# Shaping a nanobody against the PH domain of FGD3

The surface this nanobody covers combines a beta strand, the loops beside it and the face of a neighboring helix. It belongs to the PH domain of FYVE, RhoGEF and PH domain-containing protein 3 (FGD3) from Pongo abelii. All structures, and all judgments of whether binding rises, falls or holds, are computed rather than measured.

Target sequence: PSLLCGPLRLSESGETWSEVWAAIPMSDPQVLHLQGGSQDGWLPRTIPLPSCKLSVPDPEERLDSGHVWKLQWAKQSWYLSASSAELQQRWLETLSTAAR

Starting nanobody: AVQLQASGGGFVQPGGSLRLSCAASGFTFSLYSMGWFRQAPGKEREFVSAILPFSGTTYYADSVKGRFTISRDNSKNTVYLQMNSLRAEDTATYYCARWIYLFGEDILAEEDVSVWGQGTQVTVSS

Backbone model:
Amino acid sequence: PSLLCGPLRLSESGETWSEVWAAIPMSDPQVLHLQGGSQDGWLPRTIPLPSCKLSVPDPEERLDSGHVWKLQWAKQSWYLSASSAELQQRWLETLSTAAR
Amino acid sequence: AVQLQASGGGFVQPGGSLRLSCAASGFTFSLYSMGWFRQAPGKEREFVSAILPFSGTTYYADSVKGRFTISRDNSKNTVYLQMNSLRAEDTATYYCARWIYLFGEDILAEEDVSVWGQGTQVTVSS
Repeated sequence: PSLLCGPLRLSESGETWSEVWAAIPMSDPQVLHLQGGSQDGWLPRTIPLPSCKLSVPDPEERLDSGHVWKLQWAKQSWYLSASSAELQQRWLETLSTAAR
Repeated sequence: AVQLQASGGGFVQPGGSLRLSCAASGFTFSLYSMGWFRQAPGKEREFVSAILPFSGTTYYADSVKGRFTISRDNSKNTVYLQMNSLRAEDTATYYCARWIYLFGEDILAEEDVSVWGQGTQVTVSS
């Protein structure tokens, strides 16, 4: 069981987006699991949220997907995109709580 | 356009109170850390207070702890600074600020402010 899980879109550049399954498990609620297809050179990840920075890009950055946030960890960055503003807010609230 | 509009400044005697307001527009206010800096003539701008999104955790400069209270109202897209027991040293232009980061280590540095308001003048004098 998860505190929150569901599909998101993920991009390293903001230009090329892949679909991923994201989860914050109840058994370890300070991590974010990202699992997607194995194409395009990225792999499933377990990301320790207290070690991350998170920001929301300004609209002027003109990303190709909406409802976006940027997650930074260990000198890597990812853009994540939810399908709606409501889901974006739920993810950001849950991630912020989990990162405490 | 992203905009922060600060108001509520004025002239007050020592020991008095003022409440500053900062109305935000052009972005989803509830997602961001918000706060206040101030700058007195001839001095560098300094941090006053911040309030985080979601948790509502607050931070204060040592010089204002116990006298100032920051709060936010997400339904009105507004952050407030209640200033009590004002002193002459509090005289400054007060600037509303929005930071770029929602969480992380050392996220409330002045360099990480993404939007500034134009400021409101607070003058404490007898």

Numbering is sequential along each chain, not by an antibody scheme. Initially, the binder's L31 (CDR1) and F54 (CDR2) rest on the helix around target L92. In CDR3, Y101, L102 and F103 follow the strand around target L54, while R98 forms a salt bridge with target D58. Each trial modifies the incumbent, the best design so far.

## Trial 1: T57S, I100L, F103G

Predicted binding by the T57S, I100L, F103G variant resembles that of the incumbent, which stays. Glycine gives up the ring's packing against target C52, L54, L95, S96 and A99 but keeps the backbone hydrogen bond to L54. Binder L100 settles against target S55, while position 57 in CDR2 makes no steady contact. The ring may be dispensable, unless the other replacements compensate.

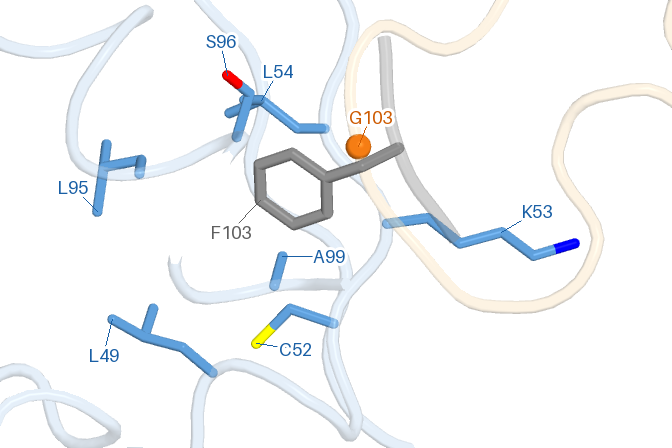
F103G near target C52, L54 and A99, with the old side chain gray, the new residue orange and target residues blue. Dashes in these pictures mark polar contacts in a single prediction; the description keeps to bonds found in a majority of the models.

## Trial 2: F103N, D112E

Let's talk about F103N with D112E. The pair is predicted to help binding and is carried forward. Asparagine trades some hydrophobic packing for hydrogen bonds to the backbone of target C52, L54 and A99, while binder L102 loses contact with target V56. Position 112 in CDR3 has no steady partner, so the amide is the likelier contributor, though it is not tested alone.

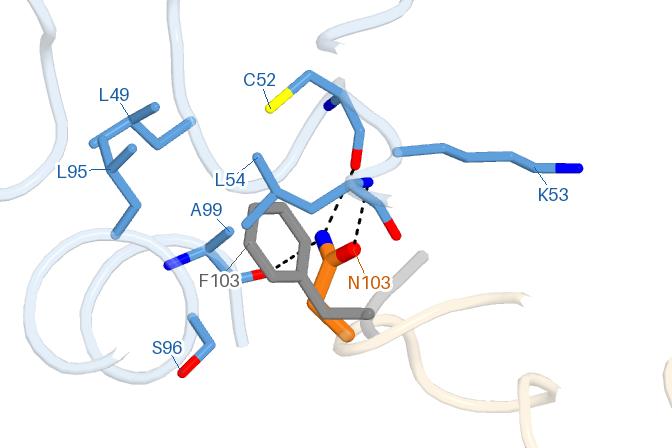
F103N near target C52, L54 and A99.

## Trial 3: I100T

Next is I100T, and the computed verdict is an improved binder, the new incumbent. Isoleucine only grazes target L54, S55 and V56, and threonine grazes the first two. A smaller, polar side chain may suit this loosely packed position, but the contacts do not explain the gain.

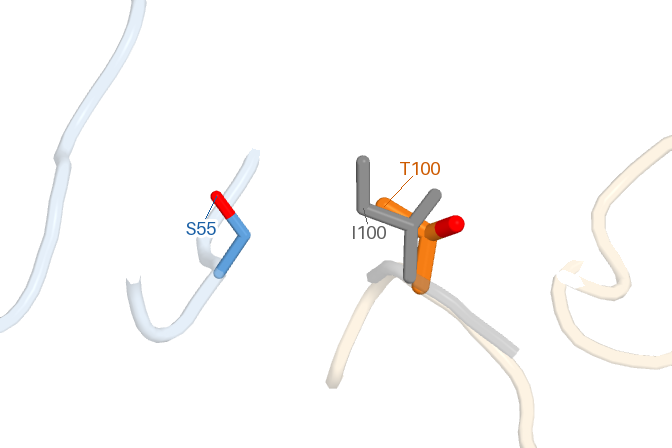
I100T beside target S55.

## Trial 4: S33R

Our model estimates that S33R leaves binding about the same, so the incumbent stands. Neither side chain at this CDR1 position steadily engages the target. Binder N103 gains packing against target S96, without evident benefit.

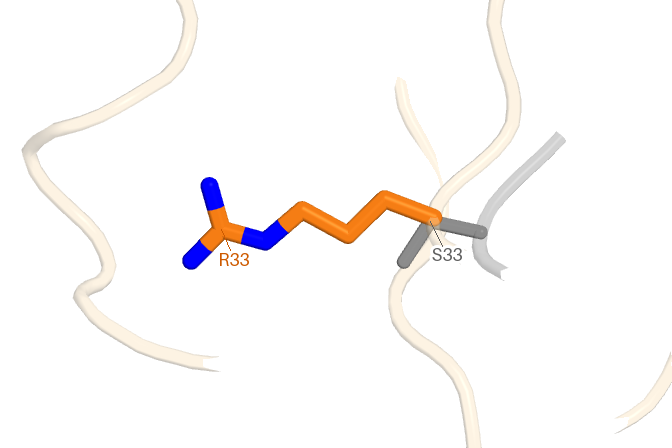
S33R, with no target residue close enough to draw.

## Trial 5: F27G, L31T, L102D

Predicted binding by the F27G, L31T, L102D variant falls far behind the incumbent's. The variant cannot be placed reliably, so its contacts are unknown. In the incumbent, F27 in CDR1 brushes target D58, L31 lies against target V56 and L92, and L102 against target L54 and L92. Polar or charged groups probably suit this hydrophobic patch poorly, though the three effects cannot be separated.

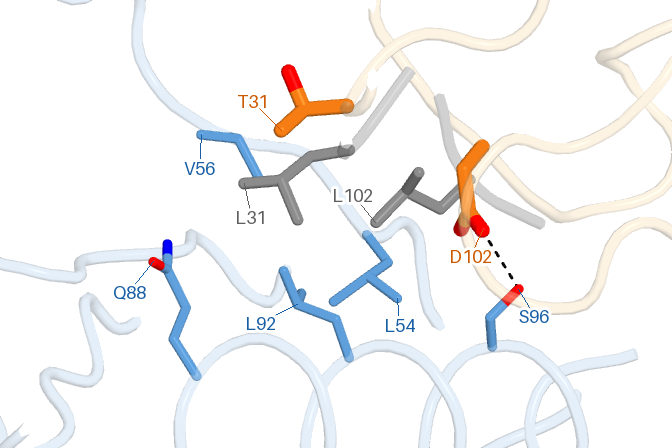
L102D and L31T near target L54, V56 and L92.

## Trial 6: Y32R, L52R, I107S

Consider Y32R, L52R and I107S. Together they are expected to help binding, and all enter the incumbent. In CDR1, R32 keeps tyrosine's hydrogen bond to the target V56 backbone and exchanges packing there for a salt bridge with target D58. Binder L102 gains contact with target S55 and V56, while N103 stops packing against target A99. Binder positions 52 and 107 have no steady partners, making the added charge pair a plausible explanation.

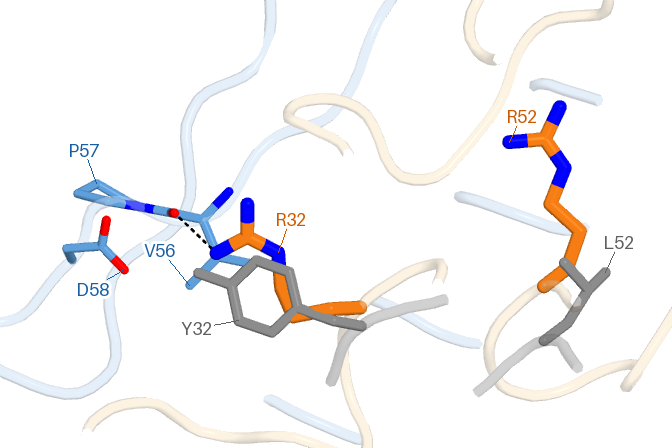
Y32R and L52R, with target V56, P57 and D58.

## Trial 7: F54R, N103R

For F54R with N103R, the computed verdict is a severely impaired binder. No dependable bound arrangement emerges. The replacements remove a ring lying on target Q89, L92, E93 and S96, and an amide bonded to the backbone of target C52 and L54. Long, charged arginine may fit either site badly.

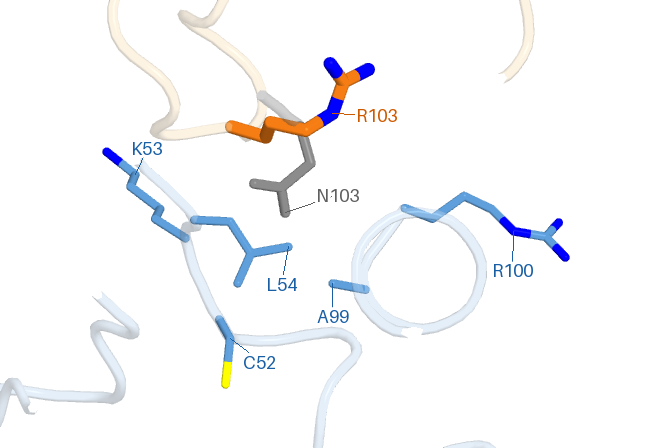
N103R laid onto the earlier design's pose, near target C52, L54 and R100.

## Trial 8: W99Y, N103D, S107D

Our model estimates that W99Y, N103D and S107D together diminish binding. Binder positions 99 and 107 remain without steady contacts. D103 loses asparagine's hydrogen bonds and merely skims the target, and L102 leaves target V56. Aspartate has asparagine's shape but no side-chain hydrogen bond donor, which may be what the target backbone needs here.

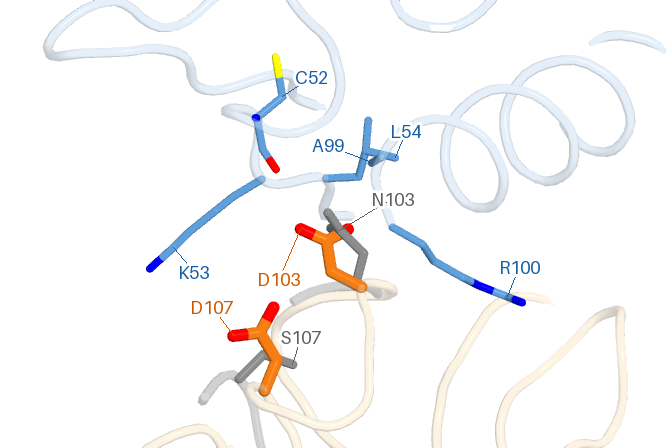
N103D and S107D, with target C52, K53 and L54.

## Trial 9: F27D, R98G

Modelled binding by the F27D, R98G variant trails the incumbent's by a wide margin. F27's light touch on target D58 disappears, as does R98's salt bridge. Binder R32 also loses its bonds to target V56 and D58, although T28 gains packing on V56. Leaving D58 without either arginine partner is probably costly.

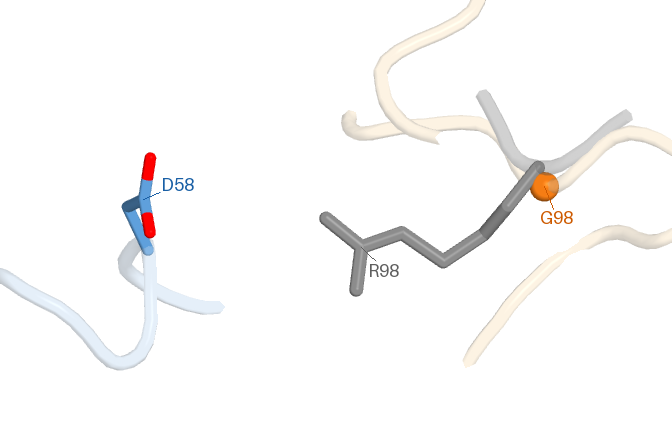
R98G beside target D58.

## Trial 10: R98I

Let's turn to R98I, which is predicted to hurt binding. Uncharged isoleucine cannot keep the salt bridge to target D58. Binder R32 loses its hydrogen bond to target V56, and L102 its packing on target S55 and V56. New contacts with target P59 and A99 apparently do not make up the difference.

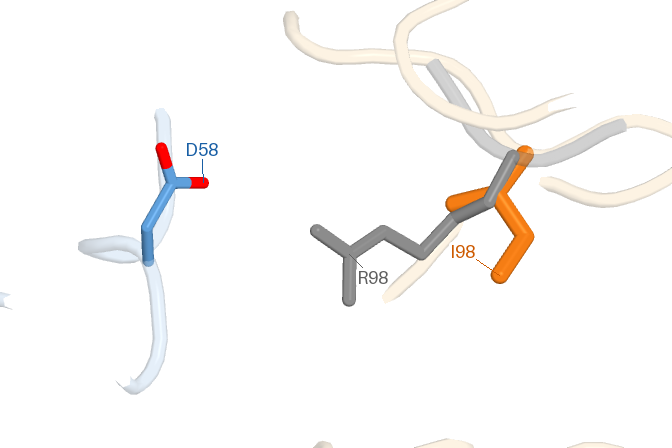
R98I beside target D58.

## Trial 11: L31A, F54L, Y101G

For L31A, F54L and Y101G, the predicted verdict is a greatly impaired binder. All three side chains shrink. Position 31 loses target Q88, Q89 and L92, position 54 loses target Q89 and S96, and position 101 no longer packs against target K53 and S55. The lost packing seems to outweigh new hydrogen bonds to the backbone of target V56 and P57.

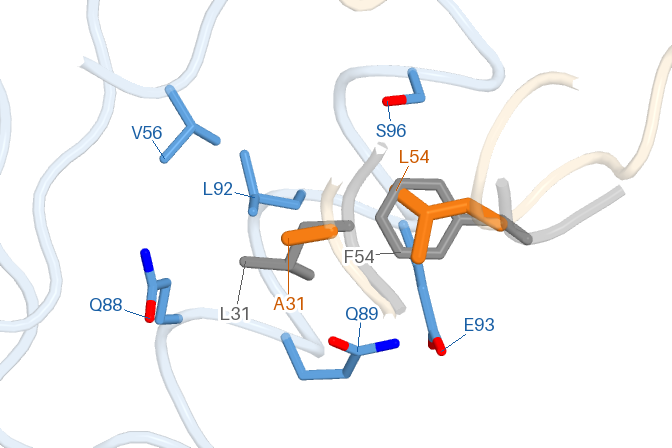
F54L and L31A near target V56, Q89 and L92.

## Trial 12: F54Y

Our model estimates that F54Y weakens binding. Tyrosine stays against target L92 and E93 but loses Q89 and S96. Its added hydroxyl gains no hydrogen bond to the target and may shift the ring along the helix.

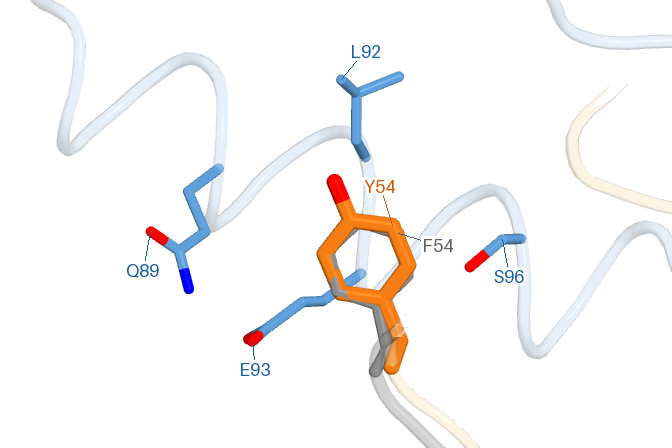
F54Y with target Q89, L92, E93 and S96.

## Trial 13: R98Y

Predicted binding by the R98Y variant trails that of the incumbent. Tyrosine finds no steady partner, both salt bridges to target D58 vanish, and binder L102 again leaves target S55 and V56. Bulk apparently cannot substitute for arginine's charge, which may also help seat the neighboring residues.

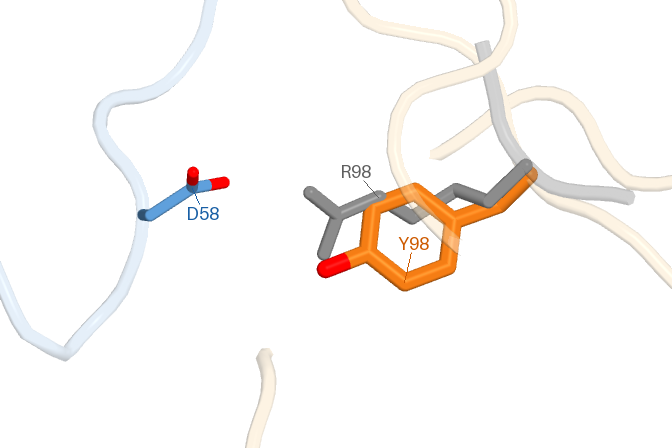
R98Y beside target D58.

## Trial 14: T100Q

Now take T100Q. It is expected to leave binding essentially unchanged, so threonine stays. Both side chains only brush target L54, S55 and V56, suggesting that this position accepts polar residues of different lengths.

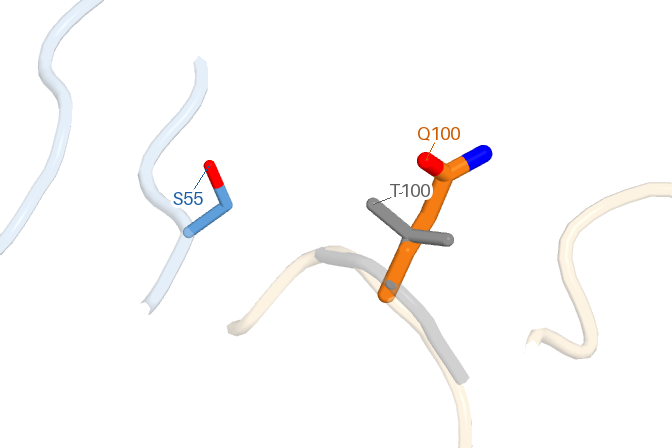
T100Q beside target S55.

## Trial 15: L31H, N103W

For L31H with N103W, the computed verdict is a much poorer binder. H31 keeps target V56 and L92 and hydrogen bonds to Q89, but loses Q88. W103 exchanges hydrogen bonds for packing against target L54, L95, S96 and A99, while binder L102 loses target L92. The large ring, the more polar histidine or both may disturb the hydrophobic center.

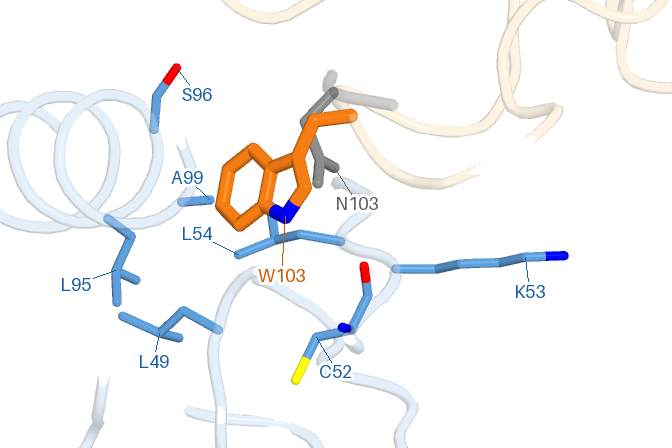
N103W near target L54, L95, S96 and A99.

## Trial 16: R98H, N103D

Our model estimates that R98H with N103D sharply diminishes binding. Histidine, shorter and mostly neutral, scarcely reaches target D58, and aspartate again forfeits the hydrogen bonds to target C52 and L54. New hydrogen bonds elsewhere, including binder S114 to target D58, seem unable to replace these anchors.

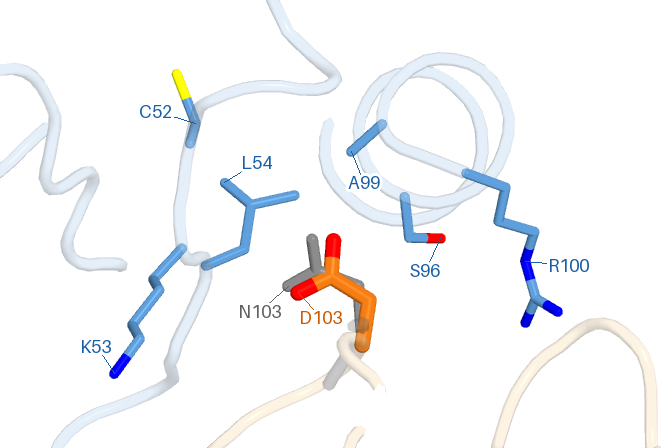
N103D near target C52, K53 and L54.

## What this target wants from a binder

The best design is the incumbent from trial 6, predicted to bind far better than the start. It carries Y32R, L52R, I100T, F103N, I107S and D112E.

Final nanobody: AVQLQASGGGFVQPGGSLRLSCAASGFTFSLRSMGWFRQAPGKEREFVSAIRPFSGTTYYADSVKGRFTISRDNSKNTVYLQMNSLRAEDTATYYCARWTYLNGEDSLAEEEVSVWGQGTQVTVSS

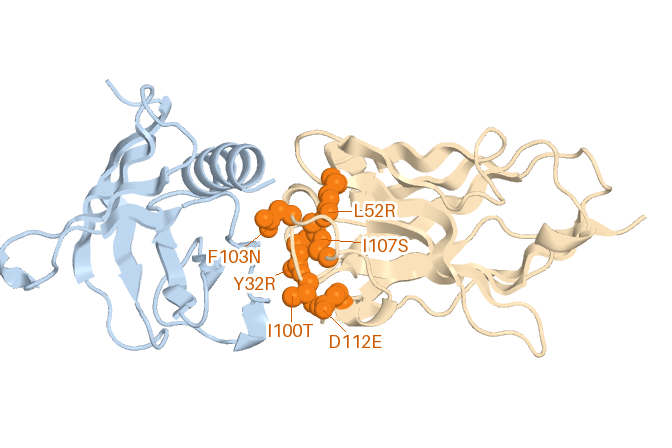
The final complex, with the target pale blue, the binder pale orange and side chains that differ from the start as orange spheres.

The predictions favor positive charge at target D58, supplied by binder R98 and probably R32. Around target L92 and V56 they favor hydrophobic cover from leucines at 31 and 102 and phenylalanine at 54. Along the strand, the favored design packs Y101 against target K53 and S55, pairs L102's backbone with target L54, and offers the target backbone a neutral amide at 103. A polar residue suits position 100.

The predictions argue against replacing R98 or adding even a hydroxyl to F54, both tested alone. Less certainly, because these replacements come in combinations, they disfavor shrinking the packing residues, making the leucines polar, and placing aspartate, arginine or tryptophan at 103.